The target is a DUF2795 domain-containing protein from Saccharothrix.

Its sequence: MPEPTVRDHLRDCLAEVAFPASRNTLLDAAIGHGDPTAVQALREIPKRDYADLSAVFAAVSAEDPGA

Our starting antibody Fv, with VH and VL each numbered sequentially: VH: EVQLVQSGAEVKKPGASVKVSCKASGFKSKLPYAHWVRQRPGQGLEWIGWIDADVNYAMFDPKFQGKARITVDASISTAYLELSRLRSDDTAVYYCSRGYLKYWGQGTLVTVSS VL: AVVMTQTPLSLPVTLGQPASISCKSSQSLVFEDDFAFLNWFQQRPGQSPKRLIYLASRRDSGVPDRFSGSGSGTDFTLKISRVEAEDLGVYYCWQYQQDPHTFGQGTKLEIK

Predicted structure:
Amino acid sequence: MPEPTVRDHLRDCLAEVAFPASRNTLLDAAIGHGDPTAVQALREIPKRDYADLSAVFAAVSAEDPGA
Amino acid sequence: EVQLVQSGAEVKKPGASVKVSCKASGFKSKLPYAHWVRQRPGQGLEWIGWIDADVNYAMFDPKFQGKARITVDASISTAYLELSRLRSDDTAVYYCSRGYLKYWGQGTLVTVSS
Amino acid sequence: AVVMTQTPLSLPVTLGQPASISCKSSQSLVFEDDFAFLNWFQQRPGQSPKRLIYLASRRDSGVPDRFSGSGSGTDFTLKISRVEAEDLGVYYCWQYQQDPHTFGQGTKLEIK
Repeated sequence: MPEPTVRDHLRDCLAEVAFPASRNTLLDAAIGHGDPTAVQALREIPKRDYADLSAVFAAVSAEDPGA
Repeated sequence: EVQLVQSGAEVKKPGASVKVSCKASGFKSKLPYAHWVRQRPGQGLEWIGWIDADVNYAMFDPKFQGKARITVDASISTAYLELSRLRSDDTAVYYCSRGYLKYWGQGTLVTVSS
Repeated sequence: AVVMTQTPLSLPVTLGQPASISCKSSQSLVFEDDFAFLNWFQQRPGQSPKRLIYLASRRDSGVPDRFSGSGSGTDFTLKISRVEAEDLGVYYCWQYQQDPHTFGQGTKLEIK
């Protein structure tokens, strides 16, 4: 799990995103919300499709819940 | 309605300091981040720096390093720009902005004259 | 720091005609072959700047579709398909791929 503050920013920015979603779709949403905390976190995750918000959280925390 | 409202114009002497405020209203959540931008008379936009208080991050353009300080008081949704050791060429309109410069304040004229 | 160079600095136009403004960066603004971290702004006389385009090509809500952004790498363009009187002012590009973030010098769009 990401740090609680980062997790809150991601949840807020990605609430309207339709999953599965590409990393670029997630970044677009975060930049559209103007949320630099979410943007920084999303820039660091692998460029791939994410099945849901939990997958995004796992990638941000560098833990892989799909493993 | 989303608004950024800045404090009023300031007149200062060289060597003084100034603190400009930028109050946010109409946003859904606390806003721990802000950018500041300068525009000198007849000149273009100059990015000063930005802060994200939630992760203790701040960055400034090198020309403002040590001259500018940016802070946020999230309890009142207000960001501040403090400029020290003012010189006449610091005379400018100072804008606050949020959301990767999506939202802008009305600007605050700071005049530095002897 | 990334240097942003706009051309032209002054662009005289006739209302109803297209306009094109160039912004070149000294380093690539592209993140992992997809995103370009570049925004375009309009500043009408006596007003605060207004964001028109983010991520090089995304229009903000409420921005007329006569405005379009394009480009990749280091070369970016803002186009206005038909200039209207309300479009007069100064246009700026701004990069946020790297700290410090930097503006272009501005392009003044004015009536011929």

Every structure we discuss, and every gain, loss or tie in binding, is a computed estimate rather than a measurement.

## Round 1: VH G99V

The VH G99V variant is predicted to bind far less tightly than the starting antibody, our first working design. This CDR-H3 glycine only grazes target G34, and with valine there, no reliable bound structure emerges. Glycine has no side chain and allows unusual backbone shapes, so a branched replacement may crowd the site or distort the loop. We keep glycine.

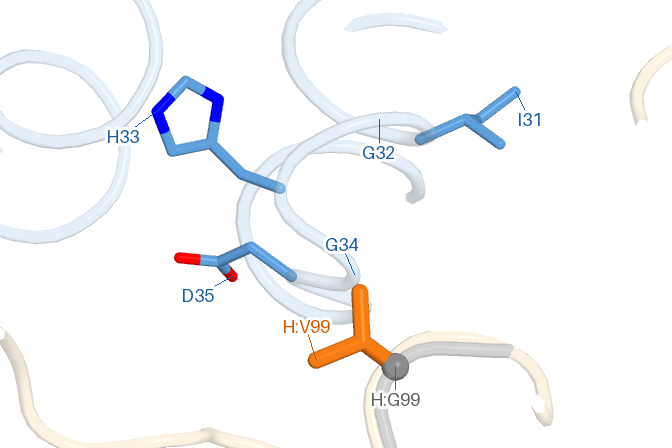
VH G99V is overlaid on the earlier pose beside target I31 through D35, with the old side chain gray, the new one orange and target residues blue. Only one of the repeated predictions is pictured each time, with dashes for its possible hydrogen bonds; some don't hold up in repeat predictions, and the text doesn't count them.

## Round 2: VL F35Q

Compared with the working design, the binder carrying VL F35Q shows a predicted loss of affinity. The phenylalanine, in CDR-L1, rests against target N24, L27 and D28 along a helix. The variant cannot be placed with confidence, but flexible, polar glutamine is probably a poor substitute for that broad ring. We drop the mutation.

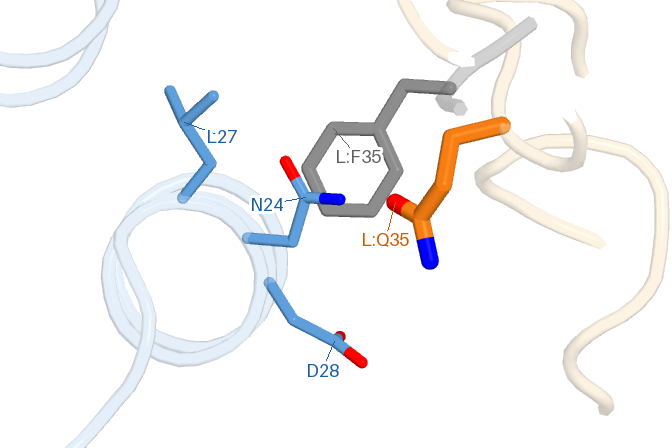
VL F35Q is overlaid on the earlier pose beside target N24, L27 and D28.

## Round 3: VH Y33T

VH Y33T leaves the binder's predicted hold far looser than the working design's. This CDR-H1 tyrosine lies against target D35 and P36, while the threonine variant has no dependable pose. Aromatic rings often stack well on proline, and threonine is likely too small to cover the same surface. Tyrosine stays.

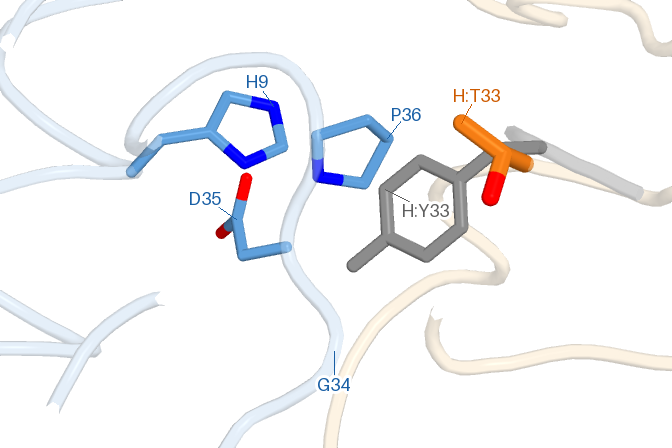
VH Y33T is superimposed on the earlier pose near target H9, G34, D35 and P36.

## Round 4: VH L31E

The VH L31E variant is expected to bind about as tightly as the working design. Leucine makes no consistent contact from this CDR-H1 position. Glutamate touches target P36 and hydrogen-bonds to target T37, but sits near the like charge of target D35.

Its neighbours shift too: VH K28 meets target D12, and VH S29 and K30 engage target H9. Meanwhile VH W50 leaves target P36, and VH D52 and D54 lose their hydrogen bonds to the target. The gains and losses seem to cancel, and we keep leucine.

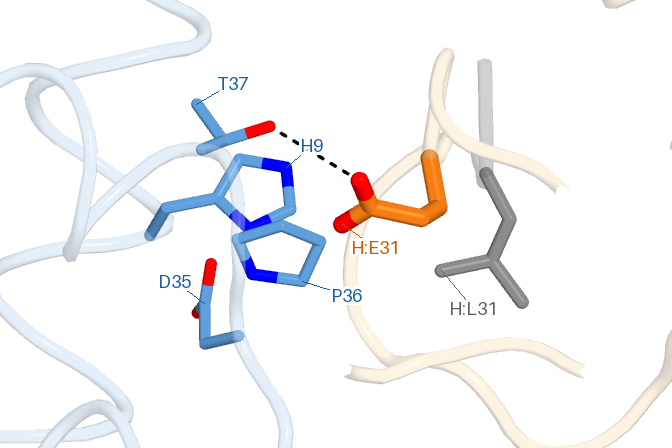
VH L31E appears with target H9, D35, P36 and T37, with the old binder laid onto the new pose.

## Round 5: VL F31D

Relative to the working design, the binder carrying VL F31D loses affinity in the prediction. This CDR-L1 phenylalanine contacts target R23, L27 and R43. You might expect an acid to suit those arginines, yet the variant finds no convincing pose. Leucine and the hydrocarbon stems of arginine may prefer a nonpolar partner, and we retain the ring.

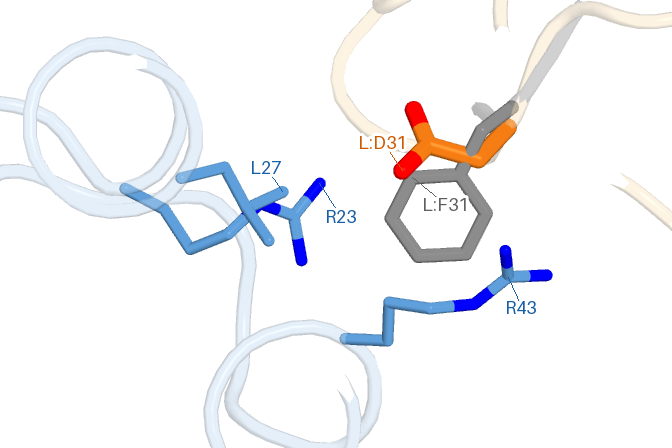
VL F31D is overlaid on the earlier pose beside target R23, L27 and R43.

## Round 6: VL F35Y

VL F35Y makes the modelled hold tighter than the working design's. Like phenylalanine, tyrosine covers target N24, L27 and D28. It also reaches target I31 and forms hydrogen bonds to target D28 and the backbone of target N24.

Some packing is lost nearby: VL F31 with target R23, VL D34 with target N24, and VL F37 with target R43. Adding a hydroxyl that finds partners, while preserving the ring, apparently outweighs that. The mutation joins the working design.

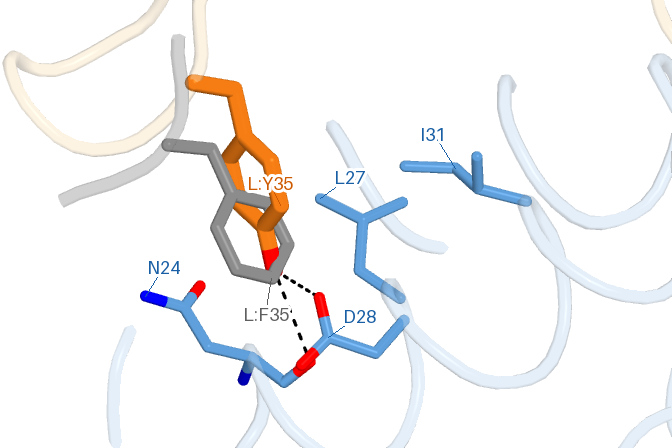
VL F35Y is shown with target N24, L27, D28 and I31.

## Round 7: VH V55S

The VH V55S variant is predicted to bind more tightly than the working design. This CDR-H2 position hardly meets the target: valine brushes target T37, and serine brushes target T5.

Elsewhere, VH S29 gains a hydrogen bond to target D12, and VH L31 settles against target D8 and H9. Target H9 loses its packing with VH P32 and its hydrogen bond to VH D54, and VL Y54 leaves target I31. Perhaps a small polar residue lets the loops resettle, though the contacts give no clear cause. We carry serine forward.

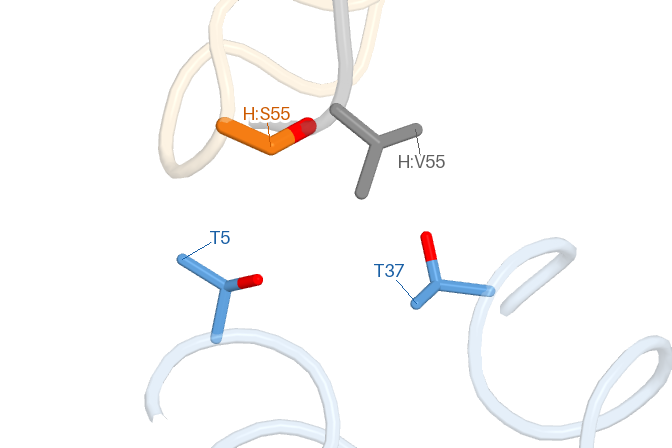
VH V55S is shown with target T5 and T37.

## Round 8: VL R58T

Against the working design, the binder carrying VL R58T shows a large computed loss of affinity. This CDR-L2 arginine forms a salt bridge with target D28, and without it we get no trustworthy pose. Short, neutral threonine cannot make that bridge, which plausibly explains the drop. Arginine stays.

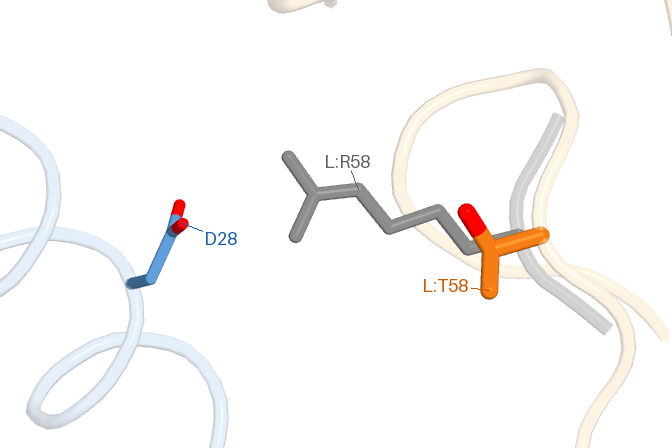
VL R58T is superimposed on the earlier pose near target D28.

## Round 9: VL R58Y

VL R58Y leaves the predicted grip much looser than the working design's. Again we remove the salt bridge to target D28, and again the placement is uncertain. Tyrosine offers bulk and a hydroxyl, so the two substitutions together suggest that this position needs a positive charge with some reach. We keep arginine.

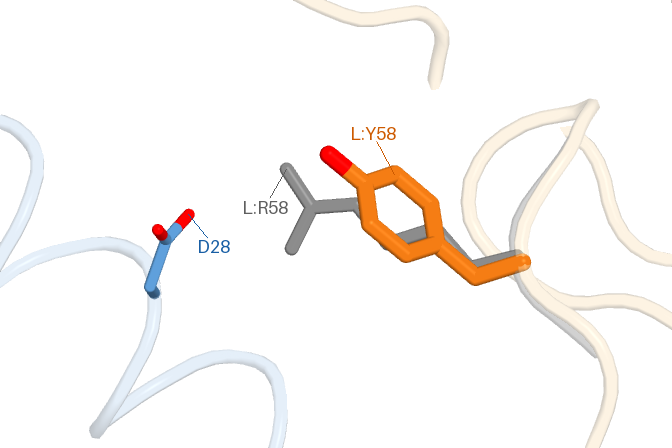
VL R58Y is overlaid on the earlier pose beside target D28.

## Round 10: VL Y35T

The VL Y35T variant is modelled as binding far less tightly than the working design. Tyrosine spans target N24, L27, D28 and I31, combining packing with hydrogen bonds, whereas threonine yields no reliable complex. Both have a hydroxyl, but it presumably takes the ring to cover the helix and deliver that group to its partners. Tyrosine remains.

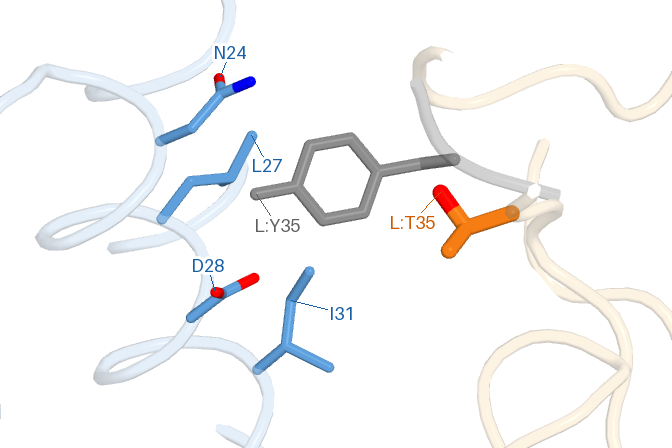
VL Y35T is laid onto the earlier pose with target N24, L27, D28 and I31.

## Round 11: VL Q97F

In comparison to the working design, the binder carrying VL Q97F shows a predicted gain in affinity. Glutamine, in CDR-L3, hydrogen-bonds to target R43, yet phenylalanine has no lasting target contact at all. Elsewhere, VL F37 picks up target V39, and VH L31 lets go of target D8.

The direct contacts don't explain the gain. The new ring might support the neighbouring loops from within the antibody, but that is conjecture. We adopt the mutation.

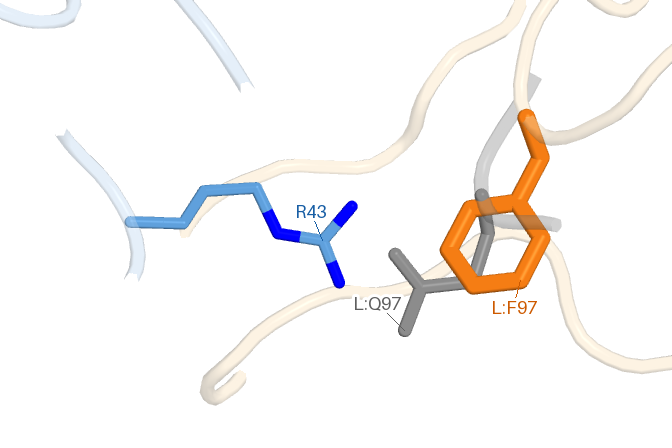
VL Q97F is shown with target R43.

## Round 12: VL E32D

VL E32D leaves the computed hold about where it is in the working design. This CDR-L1 glutamate forms a salt bridge with target R23, and aspartate pairs with both target R23 and K47. Exposed salt bridges compete with water, which may be why the added pairing brings no clear benefit. We stay with glutamate.

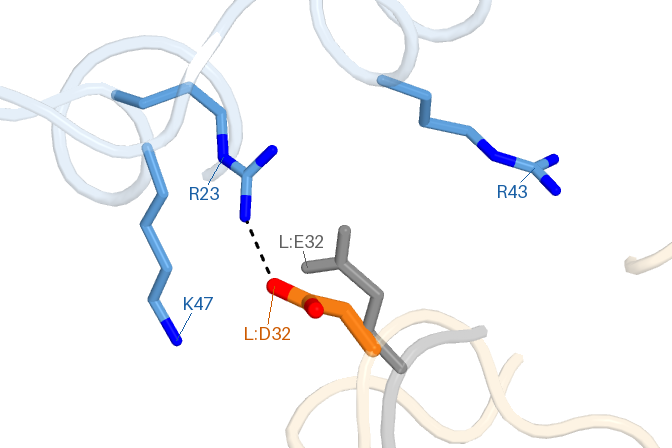
VL E32D appears beside target R23, R43 and K47.

## Round 13: VL F31Y

The VL F31Y variant is predicted to bind far less tightly than the working design. Phenylalanine lies against target L27 and R43. Tyrosine keeps only the arginine contact, and across the interface VH D54 now sits near the like charge of target D12.

Recall that the same substitution is favored at VL position 35, where it makes hydrogen bonds. Here it makes none with the target, and the aspartate result also points to a nonpolar site. We keep phenylalanine.

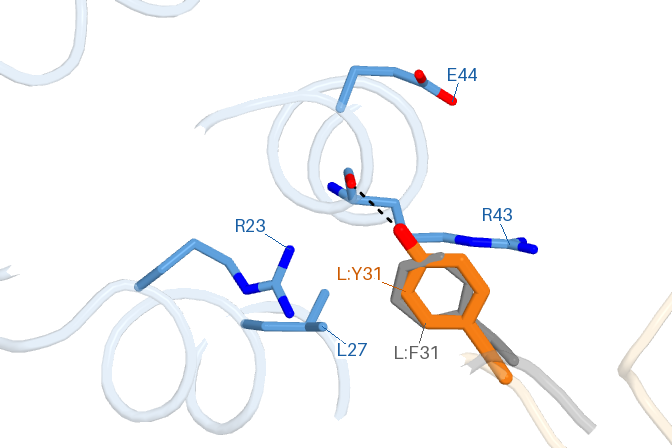
VL F31Y is shown with target R23, L27, R43 and E44.

## Round 14: VH P32R

Compared with the working design, the binder carrying VH P32R shows a steep fall in predicted affinity. In the current structure, this CDR-H1 proline rests on target H9. Arginine scarcely touches that histidine, and VH D52 loses its hydrogen bond to it, although VH Y33 gains contact with target G34. Rigid proline probably shapes the loop for this patch, and we retain it.

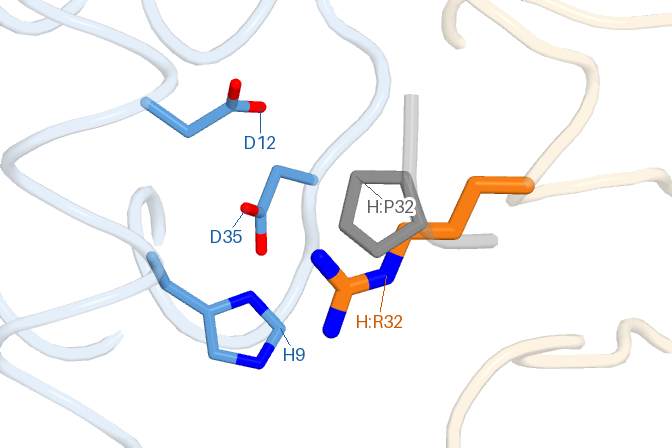
VH P32R appears beside target H9, D12 and D35.

## Round 15: VH Y33F

VH Y33F leaves the expected hold much the same as the working design's. By now the tyrosine contacts target H9, D35 and P36 and hydrogen-bonds to target T37. Phenylalanine preserves the packing without the hydrogen bond, while VH L31 regains target D8. The ring seems to do most of the work. With no clear gain, tyrosine stays.

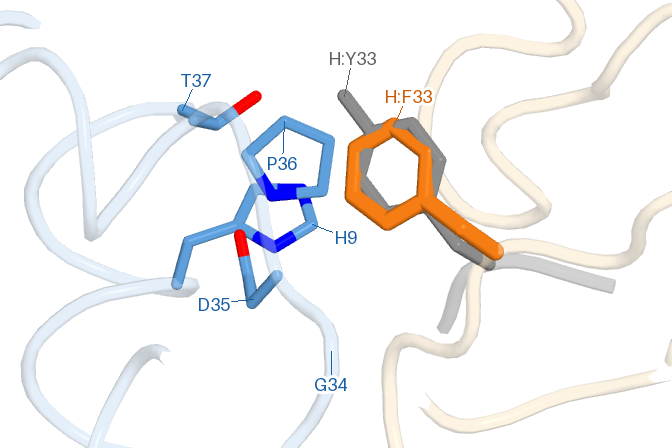
VH Y33F is shown with target H9, G34, D35, P36 and T37.

## Round 16: VL F37I

The VL F37I variant is computed to bind much less tightly than the working design. This CDR-L1 phenylalanine meets the hydrophobic target residues I31 and V39, and the isoleucine variant cannot be confidently positioned. Isoleucine is hydrophobic too, so the reach and flat shape of the ring are probably what matter. We set the mutation aside.

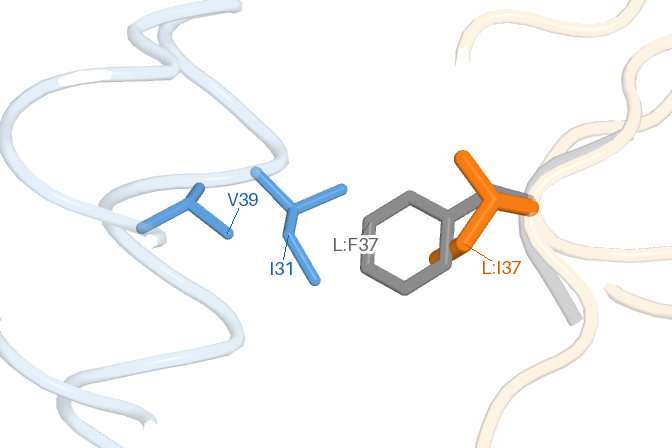
VL F37I is overlaid on the earlier pose beside target I31 and V39.

## Round 17: VH Y33H

Relative to the working design, the binder carrying VH Y33H shows a large predicted loss of affinity. Histidine still touches target P36, but gives up tyrosine's packing with target H9 and D35 and its hydrogen bond to target T37. A new hydrogen bond from VH D54 to target H9 evidently does not compensate. Taken with threonine and phenylalanine, this suggests that histidine's ring is too small or too polar. We keep tyrosine.

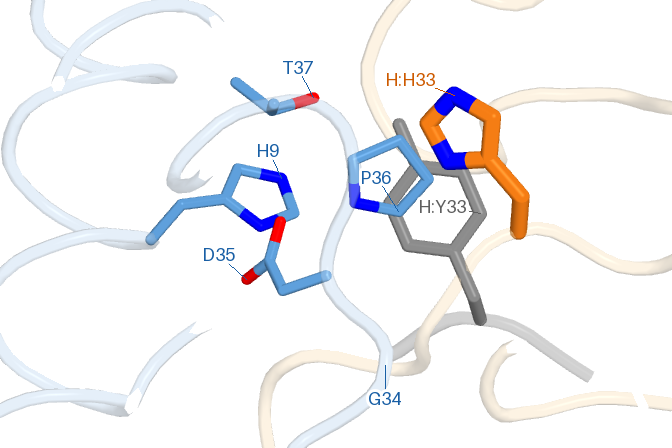
VH Y33H appears with target H9, G34, D35, P36 and T37.

## What this target wants

Our best design combines VL F35Y/Q97F with VH V55S. It is predicted to bind far better than the starting antibody, with moderate confidence in the modelled interface.

Its sequence: VH: EVQLVQSGAEVKKPGASVKVSCKASGFKSKLPYAHWVRQRPGQGLEWIGWIDADSNYAMFDPKFQGKARITVDASISTAYLELSRLRSDDTAVYYCSRGYLKYWGQGTLVTVSS VL: AVVMTQTPLSLPVTLGQPASISCKSSQSLVFEDDYAFLNWFQQRPGQSPKRLIYLASRRDSGVPDRFSGSGSGTDFTLKISRVEAEDLGVYYCWQYFQDPHTFGQGTKLEIK

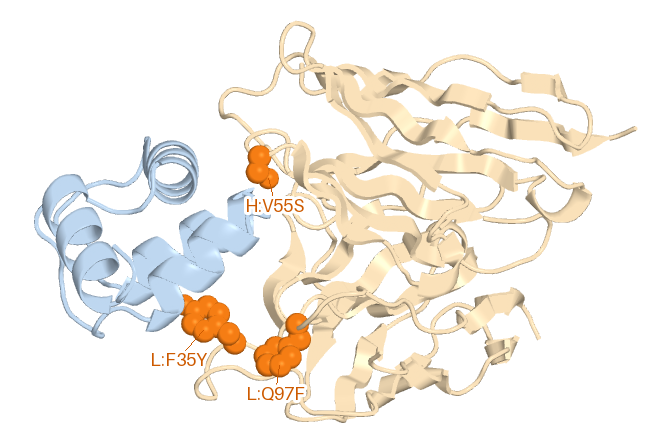
The final complex shows the target in pale blue and the binder in pale orange, with VL F35Y/Q97F and VH V55S as orange spheres.

The predictions favor aromatic rings matched to their surroundings. At VL position 35 they prefer tyrosine, which both covers the target helix and hydrogen-bonds to it. They prefer phenylalanine at VL position 31, against target L27 and R43, and at VL position 37, against target I31 and V39. Either ring serves at VH position 33, over target H9, D35 and P36, with proline favored just before it. VH Y100 also lies across target I31, G34 and P36, though we have no mutation to test its importance.

Among the charges, the predictions favor VL R58 opposite target D28, and accept either acid at VL position 32, facing target R23. They also favor glycine at VH position 99, serine at VH position 55 and phenylalanine at VL position 97, all of which touch the target little or not at all.

What they advise against is adding bulk at that glycine, replacing that proline with arginine, removing the positive charge opposite target D28, putting polar groups at VL position 31, or trading the contacting rings for smaller side chains.